Mutational analysis of a minibinder designed against maize solanesyl diphosphate synthase 2

The target is chloroplastic solanesyl diphosphate synthase 2 from Zea mays, represented by a sequence that may cover only one domain. The binding site is a mostly helical surface where aromatic and aliphatic side chains lie beside glycines and several charged residues.

Target sequence: MYAYGRNLGLSFQVVDDMLDFTQSAEQLGKPAASDLAKGNLTAPVIFALQSEPELREIIDSEFSDTDSLAAAIELVHRSGGIRRAHELAREKGDLAIQNLQCLPRSDFRSALEKMVEYNLEGIE

Starting minibinder, 93 residues: SKEKRRELRRKLFKIFLKIQLLLEMGESGEFDSDEAFEELEEALKEAERILDGGPDKDDKLKELVKLMKKAVKDGDEEAAQDALAAFVNRVLQ

Folding the sequences together gives this model.
């Protein structure tokens, strides 16, 4: 059971990170890419850093230029970082379902399975 | 609106994930019980605030939160699991 909560929690956090990049401020109630603007490294950015060395420089400069945040967002999209984050969220969701196989069938187990499905609906 | 309802559901989902994790840690004995109780109480208070401020006044959801609080306080694992399952199913319908 503890592994389920940890795996689903990781999946949920990755989904939340992805939505920060992909949804408008009206949908989230906050500015797009707000975690990146604060210097918080989230899954899409971490994946992008593997293939976009220019992104490291922008982050280290703390977005000193007016267009630095927009350039960083474009680099994250171009790198495939969002797609790789989606794959990670799916992987952790699948592990969470696997963690439930030790439980007898019940309304409780079914509810935990539905939580995984609900989490992933936001990115599919 | 559909998007405001979706945002509300995500907030409730995050809170229930935290509640489930804290219950799992408390059952395993990996967590100080006083700290676990405080974190659970805060999570349940947040769920109540969201339900009070939501567009739908769903008294059943509020009742399920109260049942979960009592089950946690009493150490009644079966009641806590039942309340959680009912809550998840009602939120996601």
């Amino acid at each position: 059971m503890y592994a389920y909560g940890r795996n689903l929690g990781l999946s949920f956090q990755v989904v939340d990170d992805m939505l920060d990049f992909t949804q408008s401020a009206e949908q989230l109630g906050k500015p797009a890419a707000s975690d990146l603007a604060k210097g918080n490294l989230t899954a899409p950015v971490i994946f992008a850093l593997q293939s976009e060395p220019e992104l490291r420089e922008i982050i280290d400069s703390e977005f000193s230029d007016t267009d630095s945040l927009a350039a960083a967002i474009e680099l994250v999209h171009r790198s495939g970082g969002i797609r790789r984050a989606h794959e990670l969220a799916r992987e952790k969701g699948d592990l969470a379902i696997q963690n439930l196989q030790c439980l007898p069938r019940s309304d409780f187990r079914s509810a935990l399975e539905k939580m995984v499905e609900y989490n992933l609906e936001g990115i599919e | 609106s559909k998007e405001k309802r979706r945002e509300l559901r995500r907030k409730l989902f995050k809170i229930f994930l935290k509640i489930q994790l804290l219950l799992e840690m408390g059952e395993s004995g990996e967590f100080d019980s006083d700290e676990a109780f405080e974190e659970l109480e805060e999570a349940l208070k947040e769920a109540e605030r969201i339900l009070d401020g939501g567009p739908d006044k769903d008294d059943k959801l509020k009742e399920l939160v109260k049942l979960m609080k009592k089950a946690v306080k009493d150490g009644d694992e079966e009641a806590a699991q039942d309340a959680l399952a009912a809550f998840v199913n009602r939120v996601l319908q």

All structures and binding effects described here are computed, and none has been measured.

In the starting design, binder helix 1 runs from target Tyr118, past Met115 and Phe12, to Gly5 and Tyr2. Binder helix 4 meets target Phe108, Ala111, Lys114, Met115 and Tyr118. Each mutant is made from, and compared with, the best design so far, called the current lead.

Mutant 1. The binder carrying E30M and L92R is predicted to underperform the starting design. Binder Glu30, in a loop, only grazes target Tyr2, whereas Leu92 on helix 4 rests against target Lys114 and Tyr118. The mutant cannot be placed reliably, so its contacts are unknown. An arginine beside that lysine may be repelled, but the two mutations are not tested apart. Neither is kept.

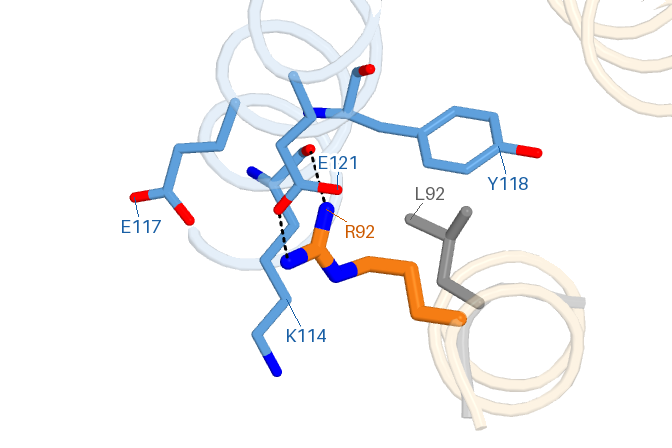
Binder mutation L92R, with the old side chain in gray, the new one in orange, and target Lys114, Glu117, Tyr118 and Glu121 in blue. These views use one predicted model apiece and draw its polar contacts as dashes; the discussion ignores those that don't recur across predictions.

Mutant 2. In this binder, F13Y and Q81M together reduce predicted binding. Binder Phe13 on helix 1 sits among target Phe12, Met115, Tyr118 and Asn119, and binder Gln81 on helix 4 touches target Phe108. No dependable model of the new complex emerges. The added hydroxyl may be hard to accommodate in such close surroundings, although Q81M could also contribute. Both are discarded.

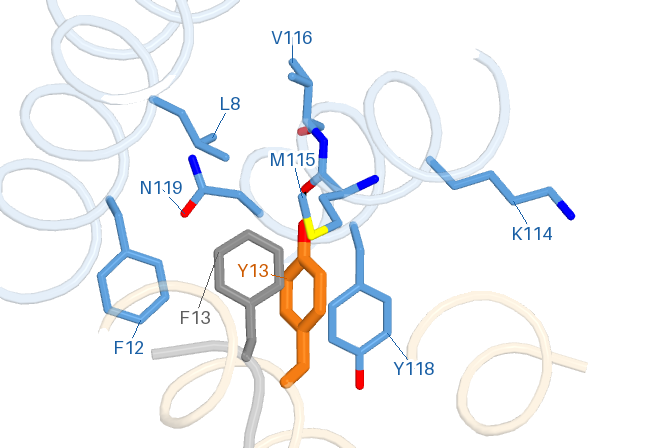
Binder mutation F13Y among target residues including Phe12, Met115, Tyr118 and Asn119.

Mutant 3. The F16Y/L17A variant is expected to be a weaker binder than the current lead. On binder helix 1, Phe16 just brushes target Met115, while Leu17 covers target Leu8, Gly9 and Phe12. Alanine probably gives up that packing without offering anything in return, but the mutant's position is uncertain and the tyrosine may share responsibility. The starting design remains the lead.

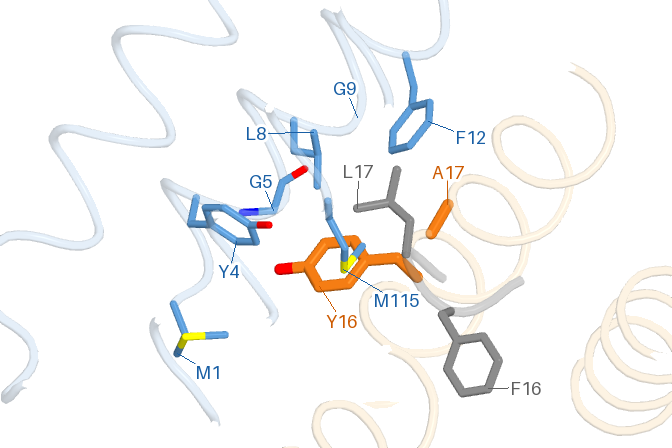
Binder mutations F16Y and L17A near target Gly5, Leu8, Gly9, Phe12 and Met115.

Mutant 4. With L17N in place, predicted binding is far stronger than for the current lead. Where leucine lies against target Leu8, Gly9 and Phe12, binder Asn17 contacts target Gly5 and Leu8 and forms a hydrogen bond to the Gly5 backbone. Glycine leaves its main chain accessible, which plausibly suits a short amide. Elsewhere, binder Arg6 and Arg10 gain hydrogen bonds to target Tyr118 and the Phe12 backbone, respectively, while binder Phe13 loses target Phe12 and Asn119, suggesting that helix 1 resettles. L17N is carried forward.

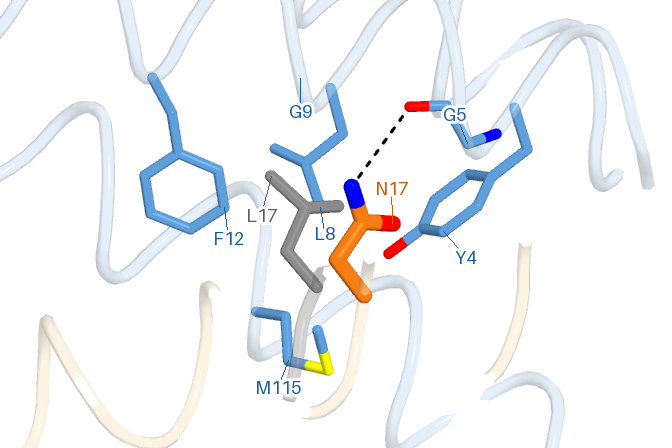
Binder mutation L17N with target Tyr4, Gly5, Leu8, Gly9, Phe12 and Met115.

Mutant 5. Taken together, R10M and Q81M appear to disfavor binding strongly in the prediction. In the lead, binder Arg10 on helix 1 forms a salt bridge with target Asp16, hydrogen-bonds to Asn119 and the Phe12 backbone, and lies against Phe12 and Val15. Binder Gln81 touches target Phe108. Methionine cannot reproduce the arginine's polar bonds, which may matter in this background, but there is no trustworthy mutant structure to show it. Neither mutation is retained.

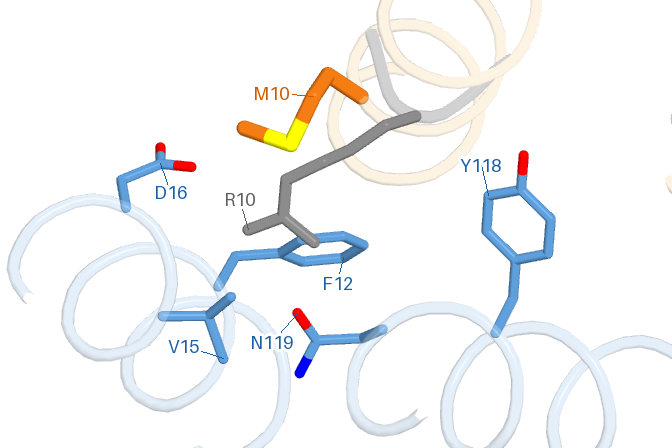
Binder mutation R10M, overlaid on the earlier design's pose, with target Phe12, Val15, Asp16, Tyr118 and Asn119.

Mutant 6. The binder carrying F16I and Q81M falls short of the current lead in computed binding. Binder Ile16 settles against target Met115, which the phenylalanine scarcely reaches, and binder Met81 keeps the glutamine's contact with target Phe108. Binder Phe13 also regains target Phe12. These contacts do not explain the decline, and the lead is unchanged.

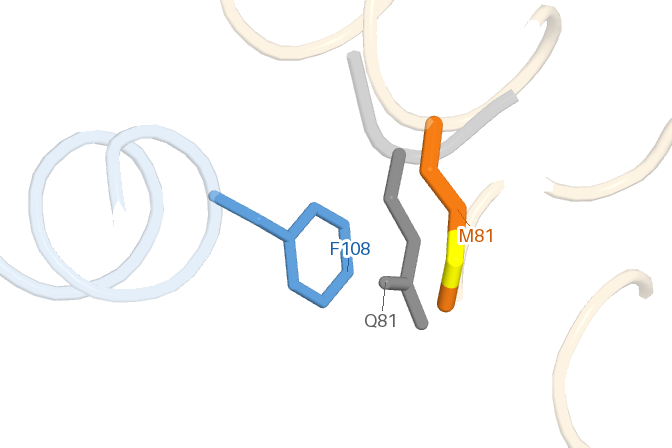
Binder mutation Q81M beside target Phe108.

Mutant 7. In this binder, F13L and A36V boost predicted binding. Binder Leu13 touches target Met115 and Tyr118 just as the phenylalanine does, while position 36 on helix 2 has no stable target contact before or after. New packing appears between binder Arg10 and target Tyr118, and between binder loop residue Phe31 and target Tyr2. The smaller leucine may let the binder seat more closely, though an indirect effect of the valine cannot be excluded. Both mutations join L17N in the lead.

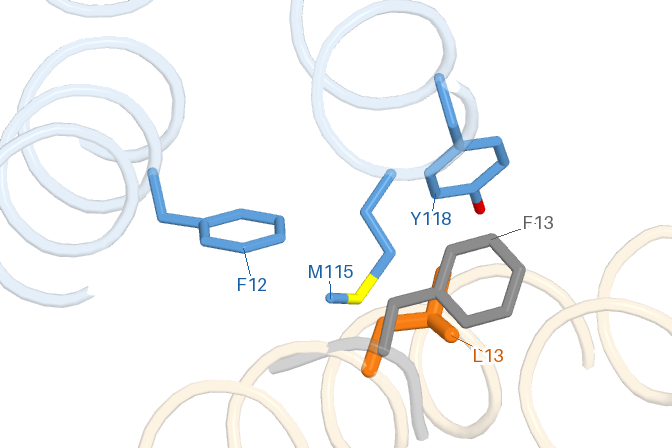
Binder mutation F13L with target Phe12, Met115 and Tyr118.

Mutant 8. The L21I/A79G variant is modelled as a weaker binder than the current lead. Binder Leu21 on helix 1 spans target Tyr2, Gly5 and Arg6, whereas isoleucine, which branches closer to the backbone, reaches only Gly5. Binder Arg9 also replaces Arg10 against target Tyr118. Binder position 79 makes no steady target contact in either form, but glycine could loosen helix 4. Lost packing and a less stable helix are both plausible causes, and the pair is dropped.

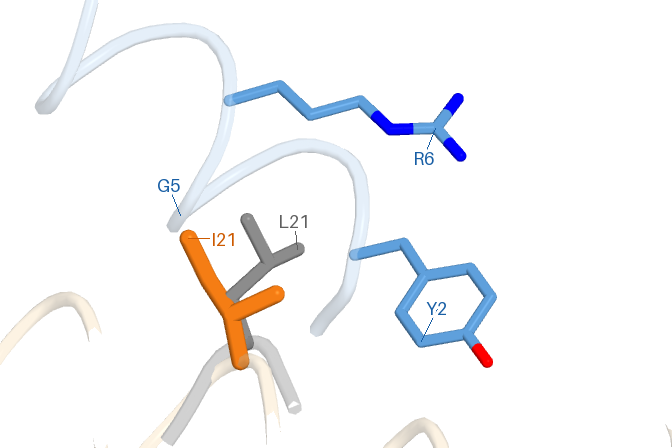
Binder mutation L21I with target Tyr2, Gly5 and Arg6.

Mutant 9. With L51I and Q81M in place, binding is predicted to be weaker than for the current lead. Binder position 51 on helix 2 has no lasting target contact with either side chain, and position 81 stays against target Phe108. Binder Leu21 loses target Arg6, and binder Arg9 again takes over from Arg10 at target Tyr118. This suggests a shift in seating that cannot be assigned to one mutation. Neither is kept.

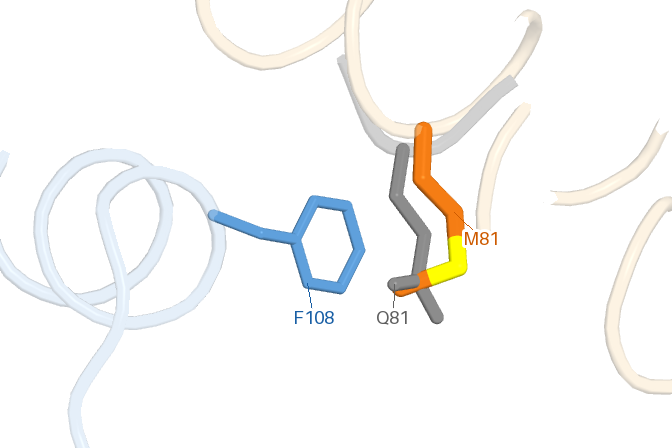
Binder mutation Q81M and target Phe108.

Mutant 10. Taken on its own, N89I appears to disfavor binding in the model. Binder Asn89 on helix 4 hydrogen-bonds to target Lys114, while isoleucine finds no stable partner on the target. Binder Arg10 also loses its contact with target Tyr118. A hydrocarbon side chain cannot accept a hydrogen bond from lysine, which is the likely cost. Asparagine is retained.

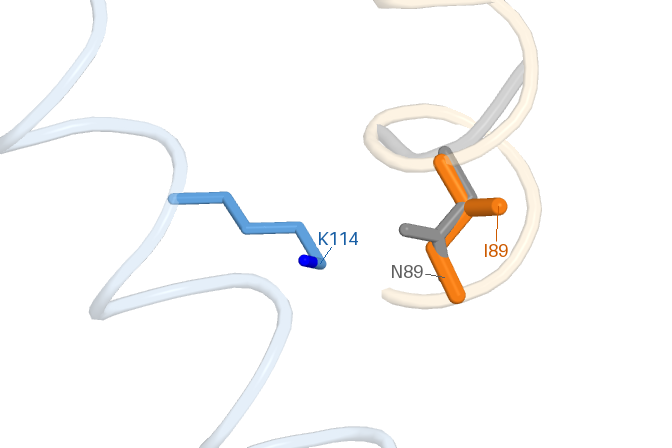
Binder mutation N89I beside target Lys114.

Mutant 11. The binder carrying R10M and Q81K roughly matches the current lead in predicted binding. Binder Met10 gives up the arginine's salt bridge and hydrogen bonds but lies against target Phe12, Tyr118 and Asn119, and binder Lys81 still touches target Phe108. Binder Arg6 gains hydrogen bonds to the target backbone at Tyr118 and Asn119, while binder Leu21 loses target Gly5 and Arg6. Gains and losses may cancel, and the lead stays as it is.

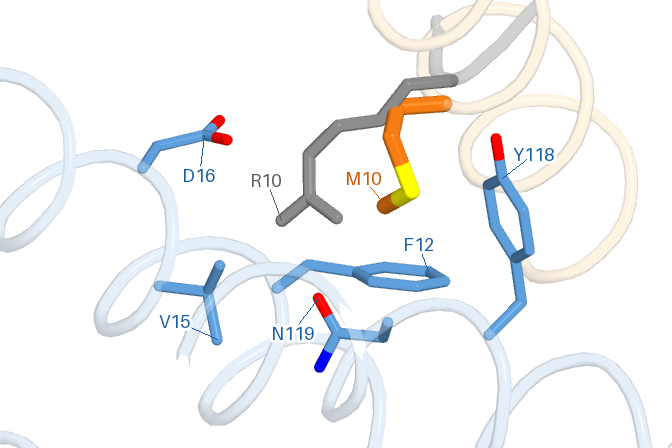
Binder mutation R10M with target Phe12, Val15, Asp16, Tyr118 and Asn119.

Mutant 12. In this binder, R10M and F16I improve computed binding. Binder Met10 drops the arginine's polar bonds but keeps target Phe12 and Tyr118, and binder Ile16 reaches target Met115, where the phenylalanine has no steady contact. Binder Arg9 adds packing against target Tyr118, as binder Asn17 does against target Gly5 and Phe12. Better nonpolar fit may outweigh the lost bonds. Each mutation fares poorly with Q81M in an earlier lead (mutants 5 and 6), so context seems to matter and neither earns sole credit. Both are carried forward.

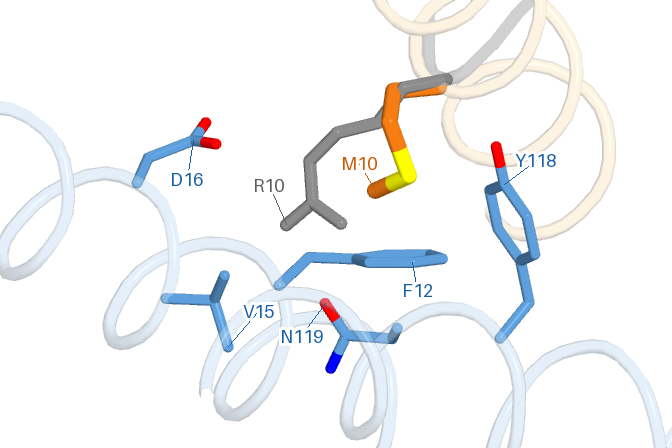
Binder mutation R10M alongside target Phe12, Val15, Asp16, Tyr118 and Asn119.

Mutant 13. The E7R/Q81M variant is predicted to bind about as well as the current lead. Binder Glu7 on helix 1 has no stable target contact, whereas arginine there hydrogen-bonds to the backbone of target Gln27. Binder position 81 keeps target Phe108, and binder Arg9 gains a hydrogen bond to target Tyr118. However, binder Gln20 loses target Phe108 and Leu112, and binder Leu21 loses target Gly5, perhaps offsetting the new bonds. The pair is not adopted.

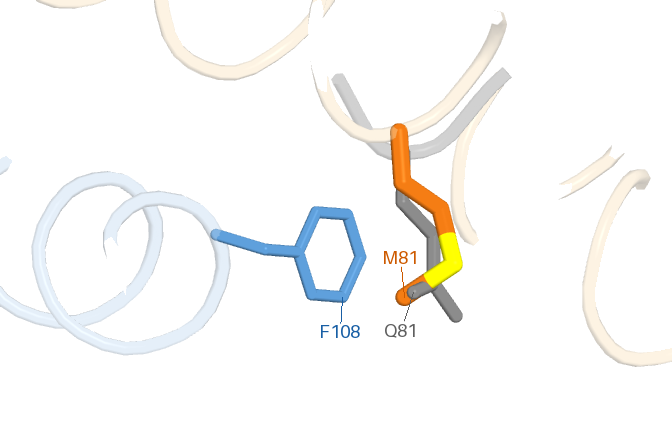
Binder mutation Q81M next to target Phe108.

Mutant 14. With Q20W in place, modelled binding is about the same as for the current lead. Binder Gln20 on helix 1 touches target Tyr4, Phe108 and Leu112, and tryptophan keeps only the two aromatic partners. Binder Leu21 and Ala85 lose target Arg6 and Asp107, respectively, and binder Glu24 loses its hydrogen bond to target Gly5. The large ring may suit its aromatic neighbors while displacing nearby contacts. Glutamine stays.

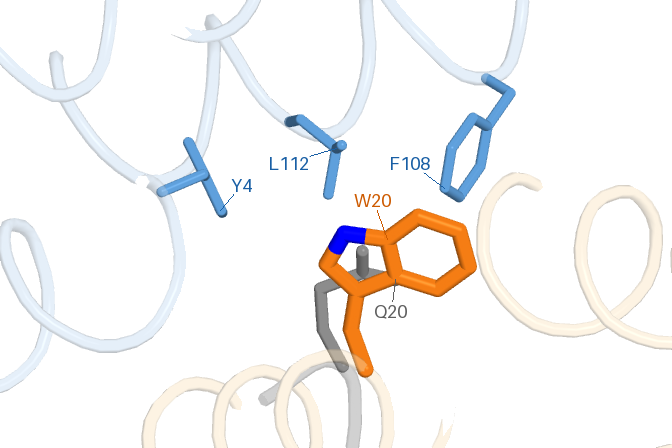
Binder mutation Q20W with target Tyr4, Phe108 and Leu112.

Mutant 15. Taken as a pair, L21Y and N89I are predicted to disfavor binding severely. The lead uses Leu21 to cover target Tyr2, Gly5 and Arg6, and Asn89 to bond with target Lys114. The mutant has no credible bound arrangement. N89I is already unfavorable alone in an earlier lead, and the larger drop here suggests that tyrosine also fits poorly so near the target helix. Both are discarded.

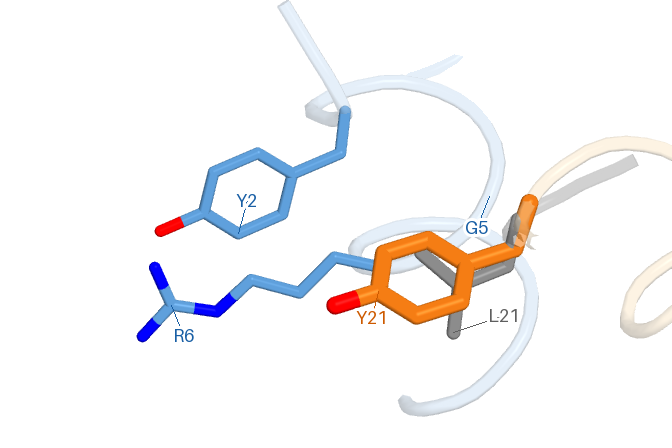
Binder mutation L21Y, overlaid on the earlier design's pose, with target Tyr2, Gly5 and Arg6.

Mutant 16. The binder carrying R9M and E24M, both on helix 1, is expected to underperform the current lead. Binder Met9 preserves the contact with target Tyr118. Binder Met24 keeps target Met1 and Tyr2 and adds Phe108, but forfeits the glutamate's hydrogen bond to the Gly5 backbone. Although binder Ser28 gains a hydrogen bond to target Tyr2, binder Asn17 and Leu21 both lose packing against target Gly5. A looser fit around that glycine may account for the result. Neither mutation is kept.

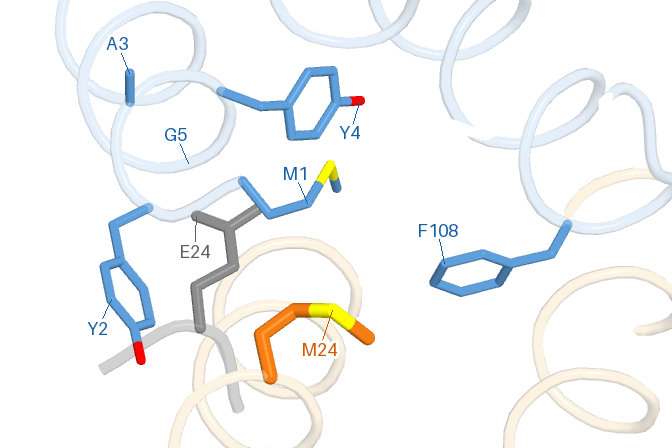
Binder mutation E24M near target Met1, Tyr2, Gly5 and Phe108.

Mutant 17. In this binder, L13F and K14I sharply reduce predicted binding. Binder Leu13 lies against target Met115 and Tyr118, while its helix 1 neighbor Lys14 touches target Phe12 and forms a salt bridge with Asp16. The mutant's placement is too uncertain to assign contacts. Restoring the bulky ring and removing the charge that pairs with the aspartate could both contribute. The lead is unchanged.

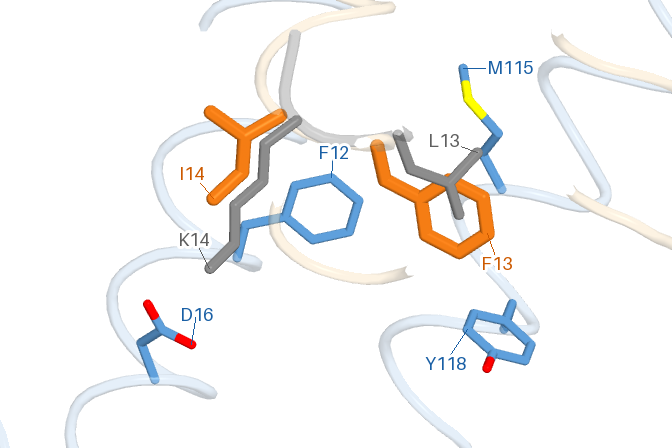
Binder mutations L13F and K14I with target Phe12, Asp16, Met115 and Tyr118.

The best design overall is mutant 12, which carries R10M, F13L, F16I, L17N and A36V. It is predicted to bind far better than the starting design, and its interface is modelled with confidence.

Final sequence: SKEKRRELRMKLLKIINKIQLLLEMGESGEFDSDEVFEELEEALKEAERILDGGPDKDDKLKELVKLMKKAVKDGDEEAAQDALAAFVNRVLQ

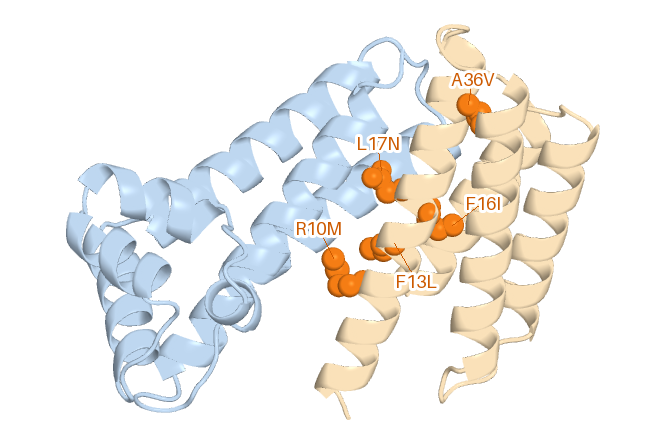
The whole final complex, with the target in pale blue, the binder in pale orange, and side chains that differ from the start as orange spheres.

Against this target, the predictions favor a close fit of binder helix 1 around target Gly5. The clearest preference is for a short amide at binder position 17, where asparagine bonds to that glycine's backbone. Binder Glu24 supplies another backbone hydrogen bond, and binder Leu21 covers target Tyr2, Gly5 and Arg6. Across target Phe12, Met115 and Tyr118, the predictions favor medium-sized nonpolar side chains, namely binder Met10, Leu13 and Ile16, although each enters as part of a pair. Beside them, binder Lys14 provides a positive charge for target Asp16. On helix 4, the favored design keeps polar Asn89 for target Lys114, flanked by nonpolar Val88 and Leu92.

The predictions argue against isoleucine at binder position 89. With less certainty, because the evidence comes from paired mutations, they also discourage aromatic rings at 13, isoleucine at 14, alanine at 17, isoleucine or tyrosine at 21, methionine at 24 and arginine at 92. Extra hydrophobic surface facing target Phe108, whether tryptophan at binder position 20 or methionine at 81, appears in no mutant with a predicted gain.